Designing a nanobody against a DUF465 protein from Shimwellia

How does a binder grip a surface that is greasy in some places and charged in others? That was the problem posed by this largely helical site on a DUF465 domain-containing protein from Shimwellia. Covering a nonpolar side chain generally pays, but covering a charge strips away its water, and the binder must offer something in return.

The target had this sequence: MFPDLNHLIPELKDANPRFRALFTRHQNLDREITDLEYIDGRGPCDKDKVAAMKREKLKIKDELYQIMRHAARQPQH

The starting nanobody had this one: EVQLVESGGGVVQPGGSLRLSCVASRISLFLSTVAWYRQTPGNQRDWLATILADDSTRYADSVKGRFTVSRDNAKNTVYLQMNSLRPEDTALYYCRDNDYEYWGQGTLVTVSS

Structure prediction before any mutation:
């Protein structure tokens, strides 16, 4: 079960340089995958390359989520 | 185990509007690229719209200006707002998470008098 921690994203992007860097890399990968994949009406140009990029994107998403879960364990005063 | 559940389909008159929802369980849709497709019997699934991780959107020419895709991260939900519906929009509508490559089960939209 993935709790909804999306509300932490703006704060973490501003306050955590690692989170911001991972978030930016995730968005760049997402855009590149989308340009290469058939969601714009074209089939994938290189299925192995796209699959590898999706795996990296998902690893980054997992890291982002771990940072968010850690931040959620720290109660507000 | 991973589930995408579409809802909001139904019967509507031509010119009417519907909003479809795609709710995910067991995965978070934040930062996901999610797309909508539709299918009529005997045909391949047609791509309609995509929302990217940064919430930018892309549309097929057949629905541009009539359909709008959006995301509500707090509800783990992606929407398809369909306006100015026509009888040729009658189809089974699917959402897909393009990263996990998982499809929902579909929701039926019927546009008729």
């Amino acid at each position: 079960m993935f709790p909804d921690l999306n509300h932490l994203i703006p704060e973490l992007k501003d306050a955590n340089p690692r989170f911001r860097a991972l978030f930016t890399r995730h968005q760049n990968l997402d855009r590149e995958i989308t340009d290469l994949e058939y969601i714009d009406g074209r089939g994938p140009c290189d299925k192995d390359k796209v699959a590898a990029m999706k795996r990296e994107k998902l690893k980054i998403k997992d890291e982002l989520y771990q940072i968010m879960r850690h931040a959620a364990r720290q109660p507000q005063h | 185990e991973v589930q995408l559940v579409e809802s909001g389909g139904g019967v509507v008159q031509p010119g009417g509007s519907l909003r479809l929802s795609c709710v995910a369980s067991r995965i978070s849709l934040f930062l996901s690229t999610v797309a909508w497709y539709r299918q009529t019997p005997g045909n391949q699934r047609d791509w309609l719209a995509t929302i990217l991780a940064d919430d930018s959107t892309r549309y097929a020419d057949s629905v541009k200006g009539r359909f709008t895709v959006s995301r509500d991260n707090a509800k783990n939900t992606v929407y398809l707002q369909m306006n100015s519906l026509r009888p040729e929009d009658t189809a089974l509508y699917y959402c897909r998470d393009n990263d996990y490559e998982y499809w929902g089960q579909g929701t039926l939209v019927t546009v008729s008098s």

All structures and binding effects here were computed, and none was checked by experiment. Numbering runs sequentially along each chain and follows no antibody scheme.

In the starting model, the binder's CDR1 loop laid Phe30 and Leu31 against a largely nonpolar patch, CDR2 sat around the target's Asp30 and Thr34, and CDR3 faced the target's Lys54 and Lys57. Each variant was built on the best design so far, which I'll call the reference, and compared with it.

Here's what F30M/L31S, in CDR1, did to this binder: it left predicted affinity about the same. Phe30 had rested against the target's Asn6, Ile9, Tyr65 and Met68, whereas methionine kept the first two and reached Pro10. Ser31 let go of the target's His26 but hydrogen-bonded to its Lys61. The whole binder also shifted, so new contacts may have offset the lost ones. The starting design remained the reference.

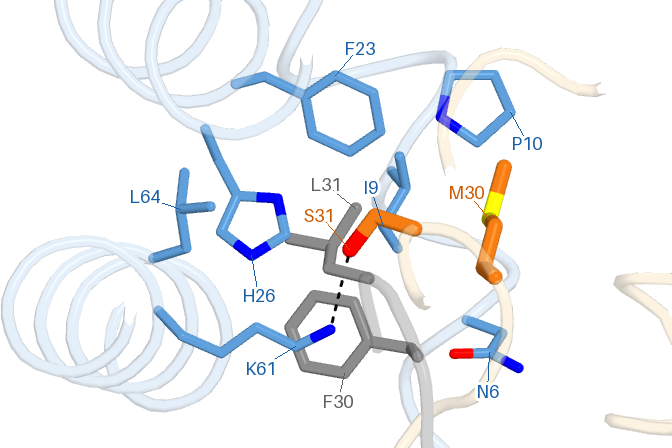
F30M/L31S near the target's Ile9, Phe23, His26 and Lys61, with old side chains in gray, new ones in orange and target residues in blue. These views use one predicted model apiece and draw its polar contacts as dashes; some don't hold up in repeat predictions, and the text doesn't count them.

For the T50I variant, the computed verdict was inconsequential. Thr50, in CDR2, had only grazed the target's Ile39, and isoleucine settled against its Thr34 and Tyr38. But the binder's Leu31 and Ala53 lost packing, which perhaps cancelled the gain, and the substitution was not kept.

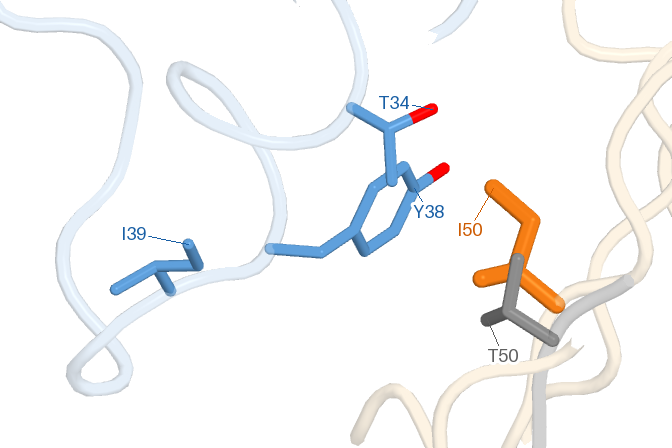
T50I beside the target's Thr34, Tyr38 and Ile39.

T33D, when placed in the reference, shifted predicted binding unfavorably. Thr33, in CDR1, had hydrogen-bonded to the target's Asp30. Aspartate formed a salt bridge with the target's Lys57, but also put a negative charge beside that same Asp30. Trading a hydrogen bond for repulsion probably cost more than the bridge returned, so threonine stayed.

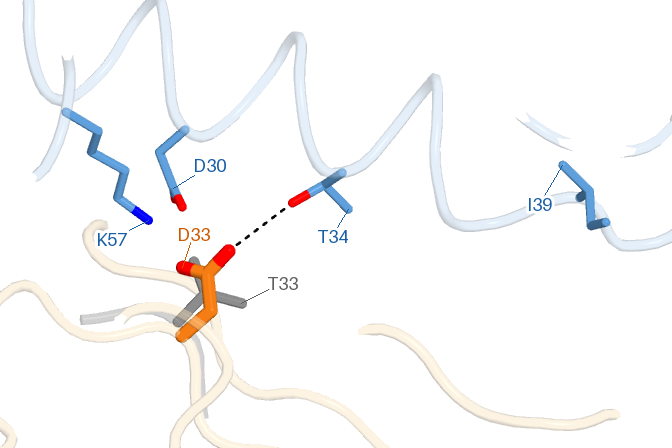
T33D with the target's Asp30, Thr34 and Lys57.

The I27P substitution was roughly neutral for modelled affinity. Ile27, in CDR1, had brushed the target's Phe2, and proline made no lasting contact. The neighboring Ser28 lost its backbone hydrogen bond to the target's Lys61, possibly because proline restricted the loop, but no clear penalty followed. The reference stood.

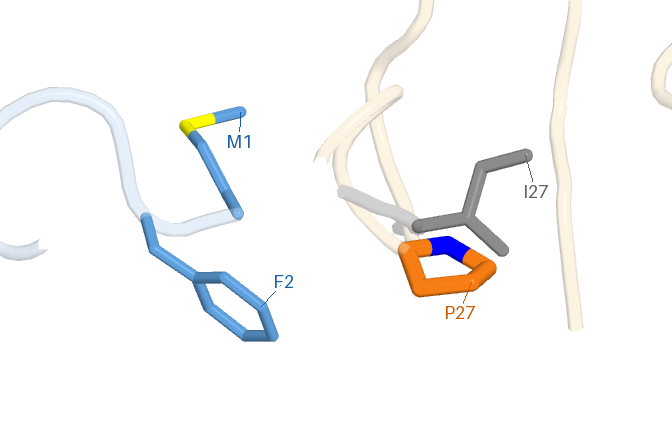
I27P near the target's Met1 and Phe2.

When R96K was introduced, predicted binding was left essentially unchanged. Arg96, in CDR3, had hydrogen-bonded to the target's Tyr38 while sitting near the positive charge of its Lys54. Lysine did neither, and the binder moved on the surface. An attraction and a repulsion may have disappeared together. Arginine was retained.

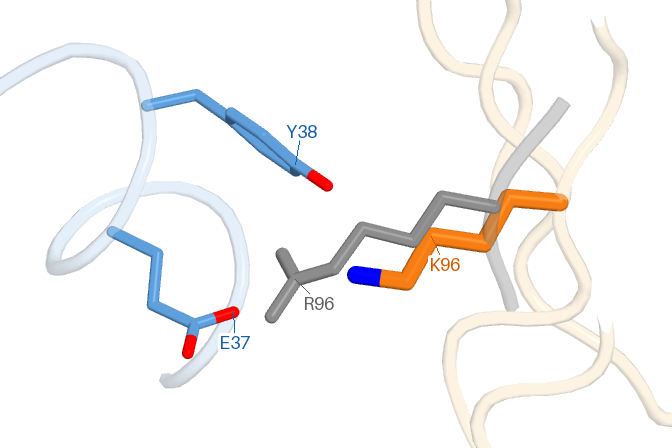
R96K with the target's Glu37 and Tyr38.

What did R26K do? It kept expected affinity about where it was. Arg26, in CDR1, had no stable contact, and lysine only skimmed the target's Phe2. Exchanging one positive side chain for another at the rim presumably gave the target little to notice, and the reference stayed as it was.

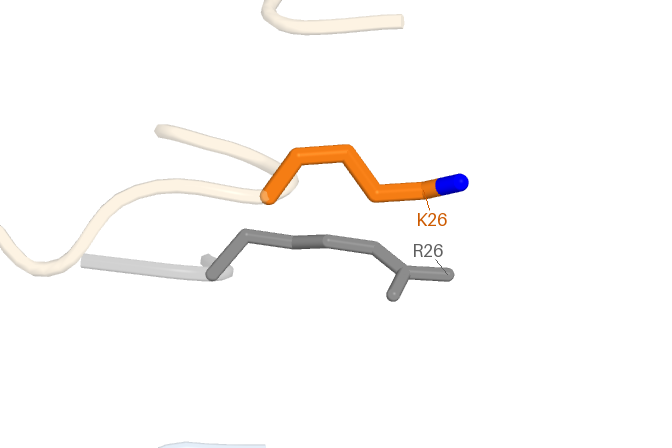
R26K, with no target residue close enough to be drawn.

On the L52F variant, the predicted verdict was detrimental. Leu52, in CDR2, had lain against the target's Thr34, while phenylalanine leaned on its Arg31 instead. Some contacts appeared elsewhere, but the binder's Ala53 lost its packing against the target's Asp30, and the binder's Phe30 came away from the target's Ile9. The rigid ring may have fitted poorly enough to disturb other positions, and it was dropped.

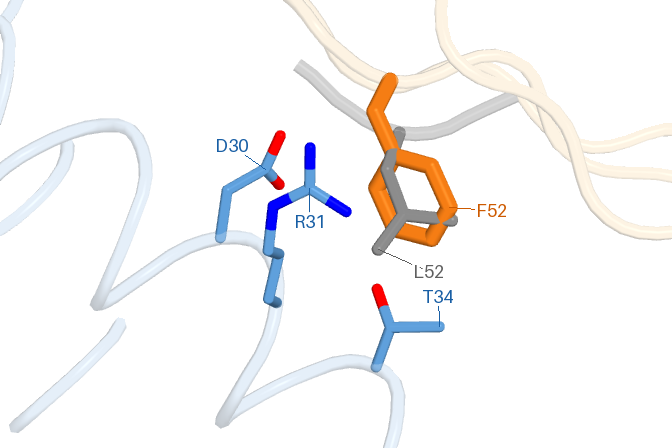
L52F beside the target's Asp30, Arg31 and Thr34.

Placed in the reference, R58L left modelled binding much as it was. This CDR2 arginine had formed salt bridges with the target's Asp35 and Asp40, and leucine exchanged them for contact with its Tyr38. Exposed salt bridges compete with water, which may be why nonpolar packing could stand in for them. The substitution was not carried forward.

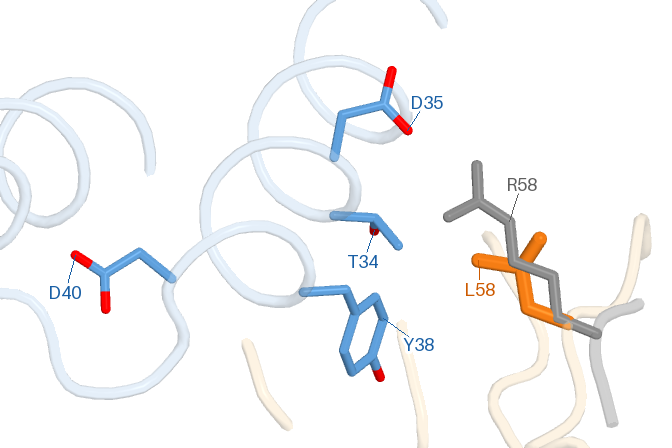
R58L among the target's Asp35, Tyr38 and Asp40.

The S28W substitution enhanced predicted affinity for the target. Ser28, in CDR1, had offered just a backbone hydrogen bond to the target's Lys61. Tryptophan preserved that bond and set its broad ring against the target's Phe2 and Tyr65, while the binder's Asp99 gained a salt bridge to the same lysine. The likely benefit was that aromatic surface became covered without sacrificing the existing bond. This variant became the reference.

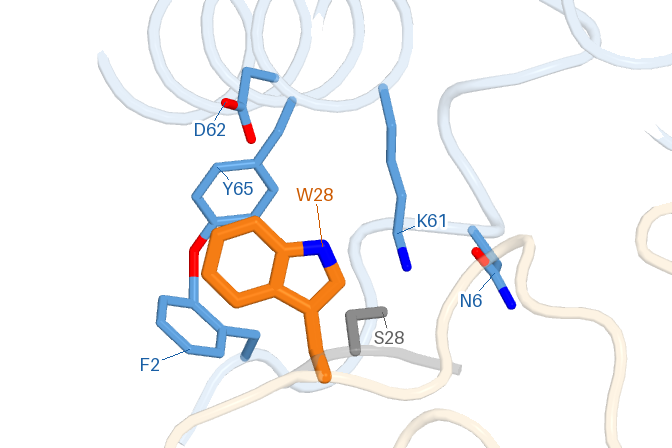
S28W with the target's Phe2, Lys61 and Tyr65.

When L52M was introduced into this new reference, computed binding was essentially unchanged. Here Leu52 touched both Arg31 and Thr34 of the target, and methionine held only Thr34. Unlike phenylalanine, then, the flexible chain preserved the threonine contact, which suggested that this was the more useful one. The reference did not change.

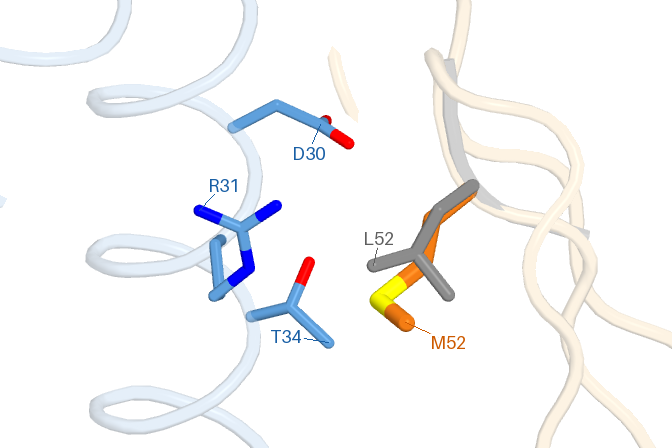
L52M near the target's Asp30, Arg31 and Thr34.

Here's what L31F did: it lowered predicted affinity. Leu31, in CDR1, had nestled against the target's Phe23 and His26. Phenylalanine kept both, reached the target's Ile9, Lys61 and Leu64, and added a backbone hydrogen bond to its His26. Across the interface, the binder's Asn98 lost a backbone hydrogen bond to the target's Lys54. These contacts did not readily explain the result, though crowding was a possibility. Touching more of the target was no guarantee of improvement, and leucine stayed.

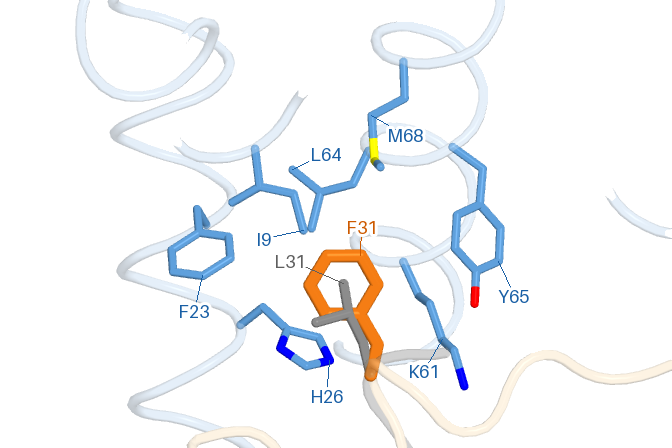
L31F among the target's Ile9, Phe23, His26, Lys61 and Leu64.

The L52M/N98R variant came out as inconsequential for predicted binding. Met52 again touched only the target's Thr34. In CDR3, Arg98 kept the asparagine's hydrogen bonds to the target's Tyr38 and Lys54 and gained a salt bridge with its Glu37. However, it lost packing against that tyrosine and brought positive charge near that lysine, so gains and costs may have balanced. The pair was set aside.

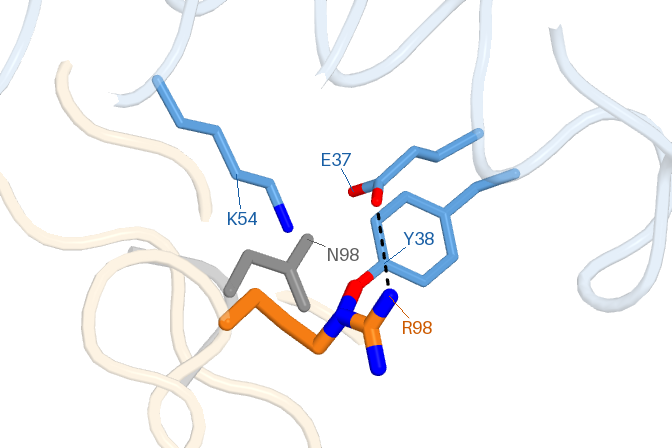
N98R with the target's Glu37, Tyr38 and Lys54.

L31Q, placed in the reference, moved modelled binding in the unfavorable direction. Glutamine retained leucine's packing partners and hydrogen-bonded to the target's His26 and the backbone of its Phe23. Those bonds may not have repaid the cost of taking an amide out of water. As with phenylalanine here, the binder's Asn98 also lost its backbone bond to the target's Lys54, hinting that both replacements disturbed how the binder sat. Leucine was kept again.

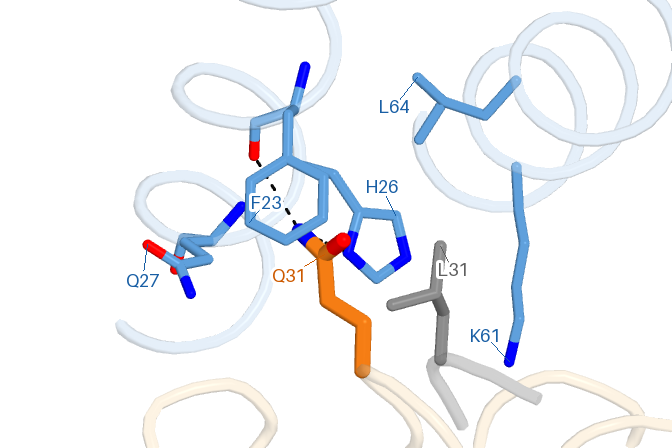
L31Q beside the target's Phe23, His26 and Gln27.

Together, the S32A/L52M substitutions enhanced expected affinity. Ser32, in CDR1, had hydrogen-bonded to the target's Lys61, which alanine scarcely reached, and Met52 rested on the target's Thr34 as before. The binder's Thr33 gained a hydrogen bond to the target's Lys57, and framework Asn76 met the target's Phe2, while the binder's Asp54 and Asp99 each lost a salt bridge. That mixed exchange offered no obvious explanation. Since L52M alone had been neutral, I would infer that alanine mattered, by itself or in partnership with methionine, but it was never tried alone. Both entered the reference.

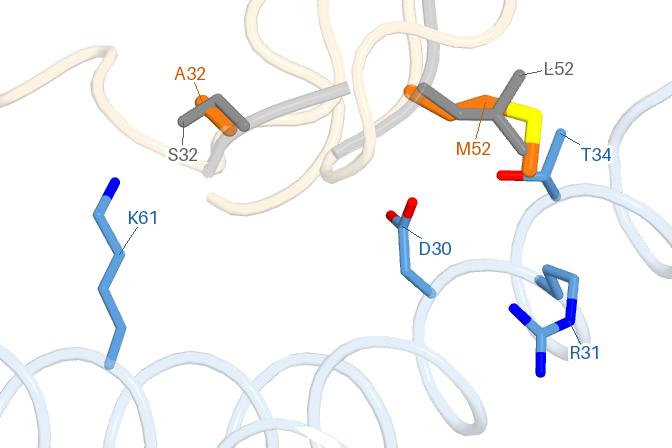
S32A/L52M with the target's Asp30, Arg31, Thr34 and Lys61.

When L29A/A53V was introduced, predicted binding was greatly weakened. Leu29, in CDR1, had made only glancing contact with the target's Lys61, and alanine made no steady contact at all. In CDR2, Val53 kept alanine's interactions with the target's Asp30 and added packing against its His26. The losses lay elsewhere: the binder's Trp28 and Phe30 both gave up backbone hydrogen bonds to the target's Lys61, and the binder's Thr33 lost its bond to the target's Lys57. Perhaps leucine had supported the loop from within, or perhaps valine pushed the surfaces apart. The variant could not separate these possibilities, and both substitutions were discarded.

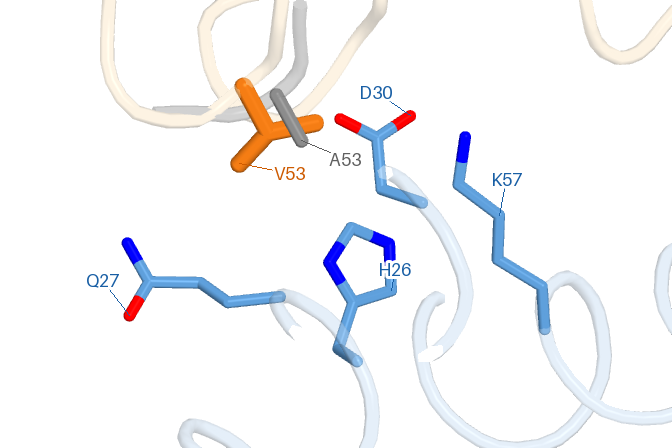
A53V near the target's His26, Gln27, Asp30 and Lys57.

And here's what N98R did on its own: it raised predicted affinity. In this reference, Asn98 had contributed only a backbone hydrogen bond to the target's Lys54. Arginine kept it, lay along the target's Ile33, hydrogen-bonded to its Thr34 and formed a salt bridge with its Asp30. Those gains apparently outweighed the nearby positive charge of the target's Lys57 and some lost contacts with that lysine. Recall that arginine had paired with the target's Glu37 in the earlier variant, which differed from this one only in having serine at binder position 32. Its value therefore seemed to depend on its surroundings. This variant became the reference.

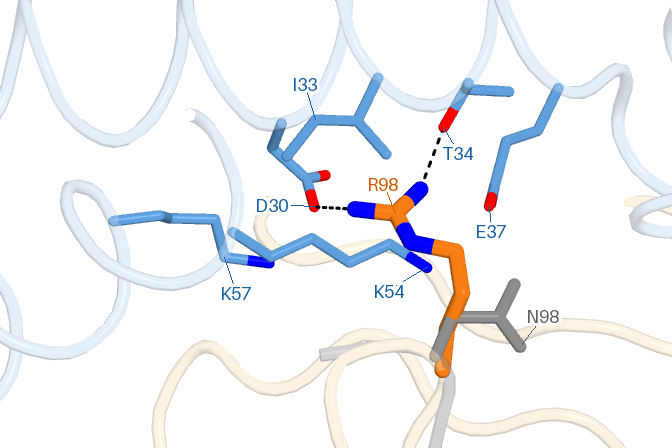
N98R among the target's Asp30, Ile33, Thr34, Lys54 and Lys57.

The best design overall thus carried S28W/S32A/L52M/N98R. It was predicted to bind far better than the starting nanobody, although confidence in its modelled interface was only moderate.

This was its sequence: EVQLVESGGGVVQPGGSLRLSCVASRIWLFLATVAWYRQTPGNQRDWLATIMADDSTRYADSVKGRFTVSRDNAKNTVYLQMNSLRPEDTALYYCRDRDYEYWGQGTLVTVSS

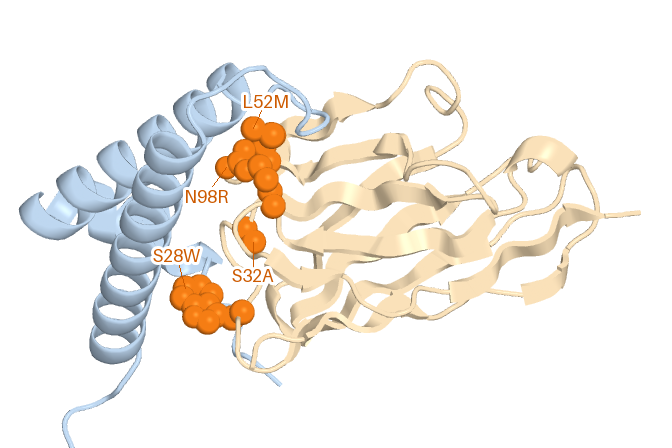
The whole final complex, with the target in pale blue, the binder in pale orange and the side chains that differ from the start as orange spheres.

So what did this target want from a binder? In CDR1, the predictions favored nonpolar side chains sized to their places: a large aromatic at position 28 against the target's Phe2 and Tyr65, and leucine at 31 against its Phe23 and His26. Between them, the binder's Phe30 covered the target's Ile9 and Met68, and the loop's backbone held the target's Lys61. Alanine at binder position 32 was favored alongside methionine at 52, where an aliphatic chain could rest on the target's Thr34.

Around the target's Asp30, the predictions favored hydrogen-bond donors and complementary charge, supplied by the binder's Thr33, the backbone of its Ala53 and, with Ala32 present, its Arg98. They argued against an acid at binder position 33, phenylalanine at 31 or 52, glutamine at 31, and above all shrinking Leu29 while enlarging Ala53. Single substitutions at binder positions 26, 27, 50, 58 and 96 made little computed difference. On this surface, the predictions favored covering the aromatic patch and pairing the central acid while preserving the backbone hydrogen bonds to the target's lysines.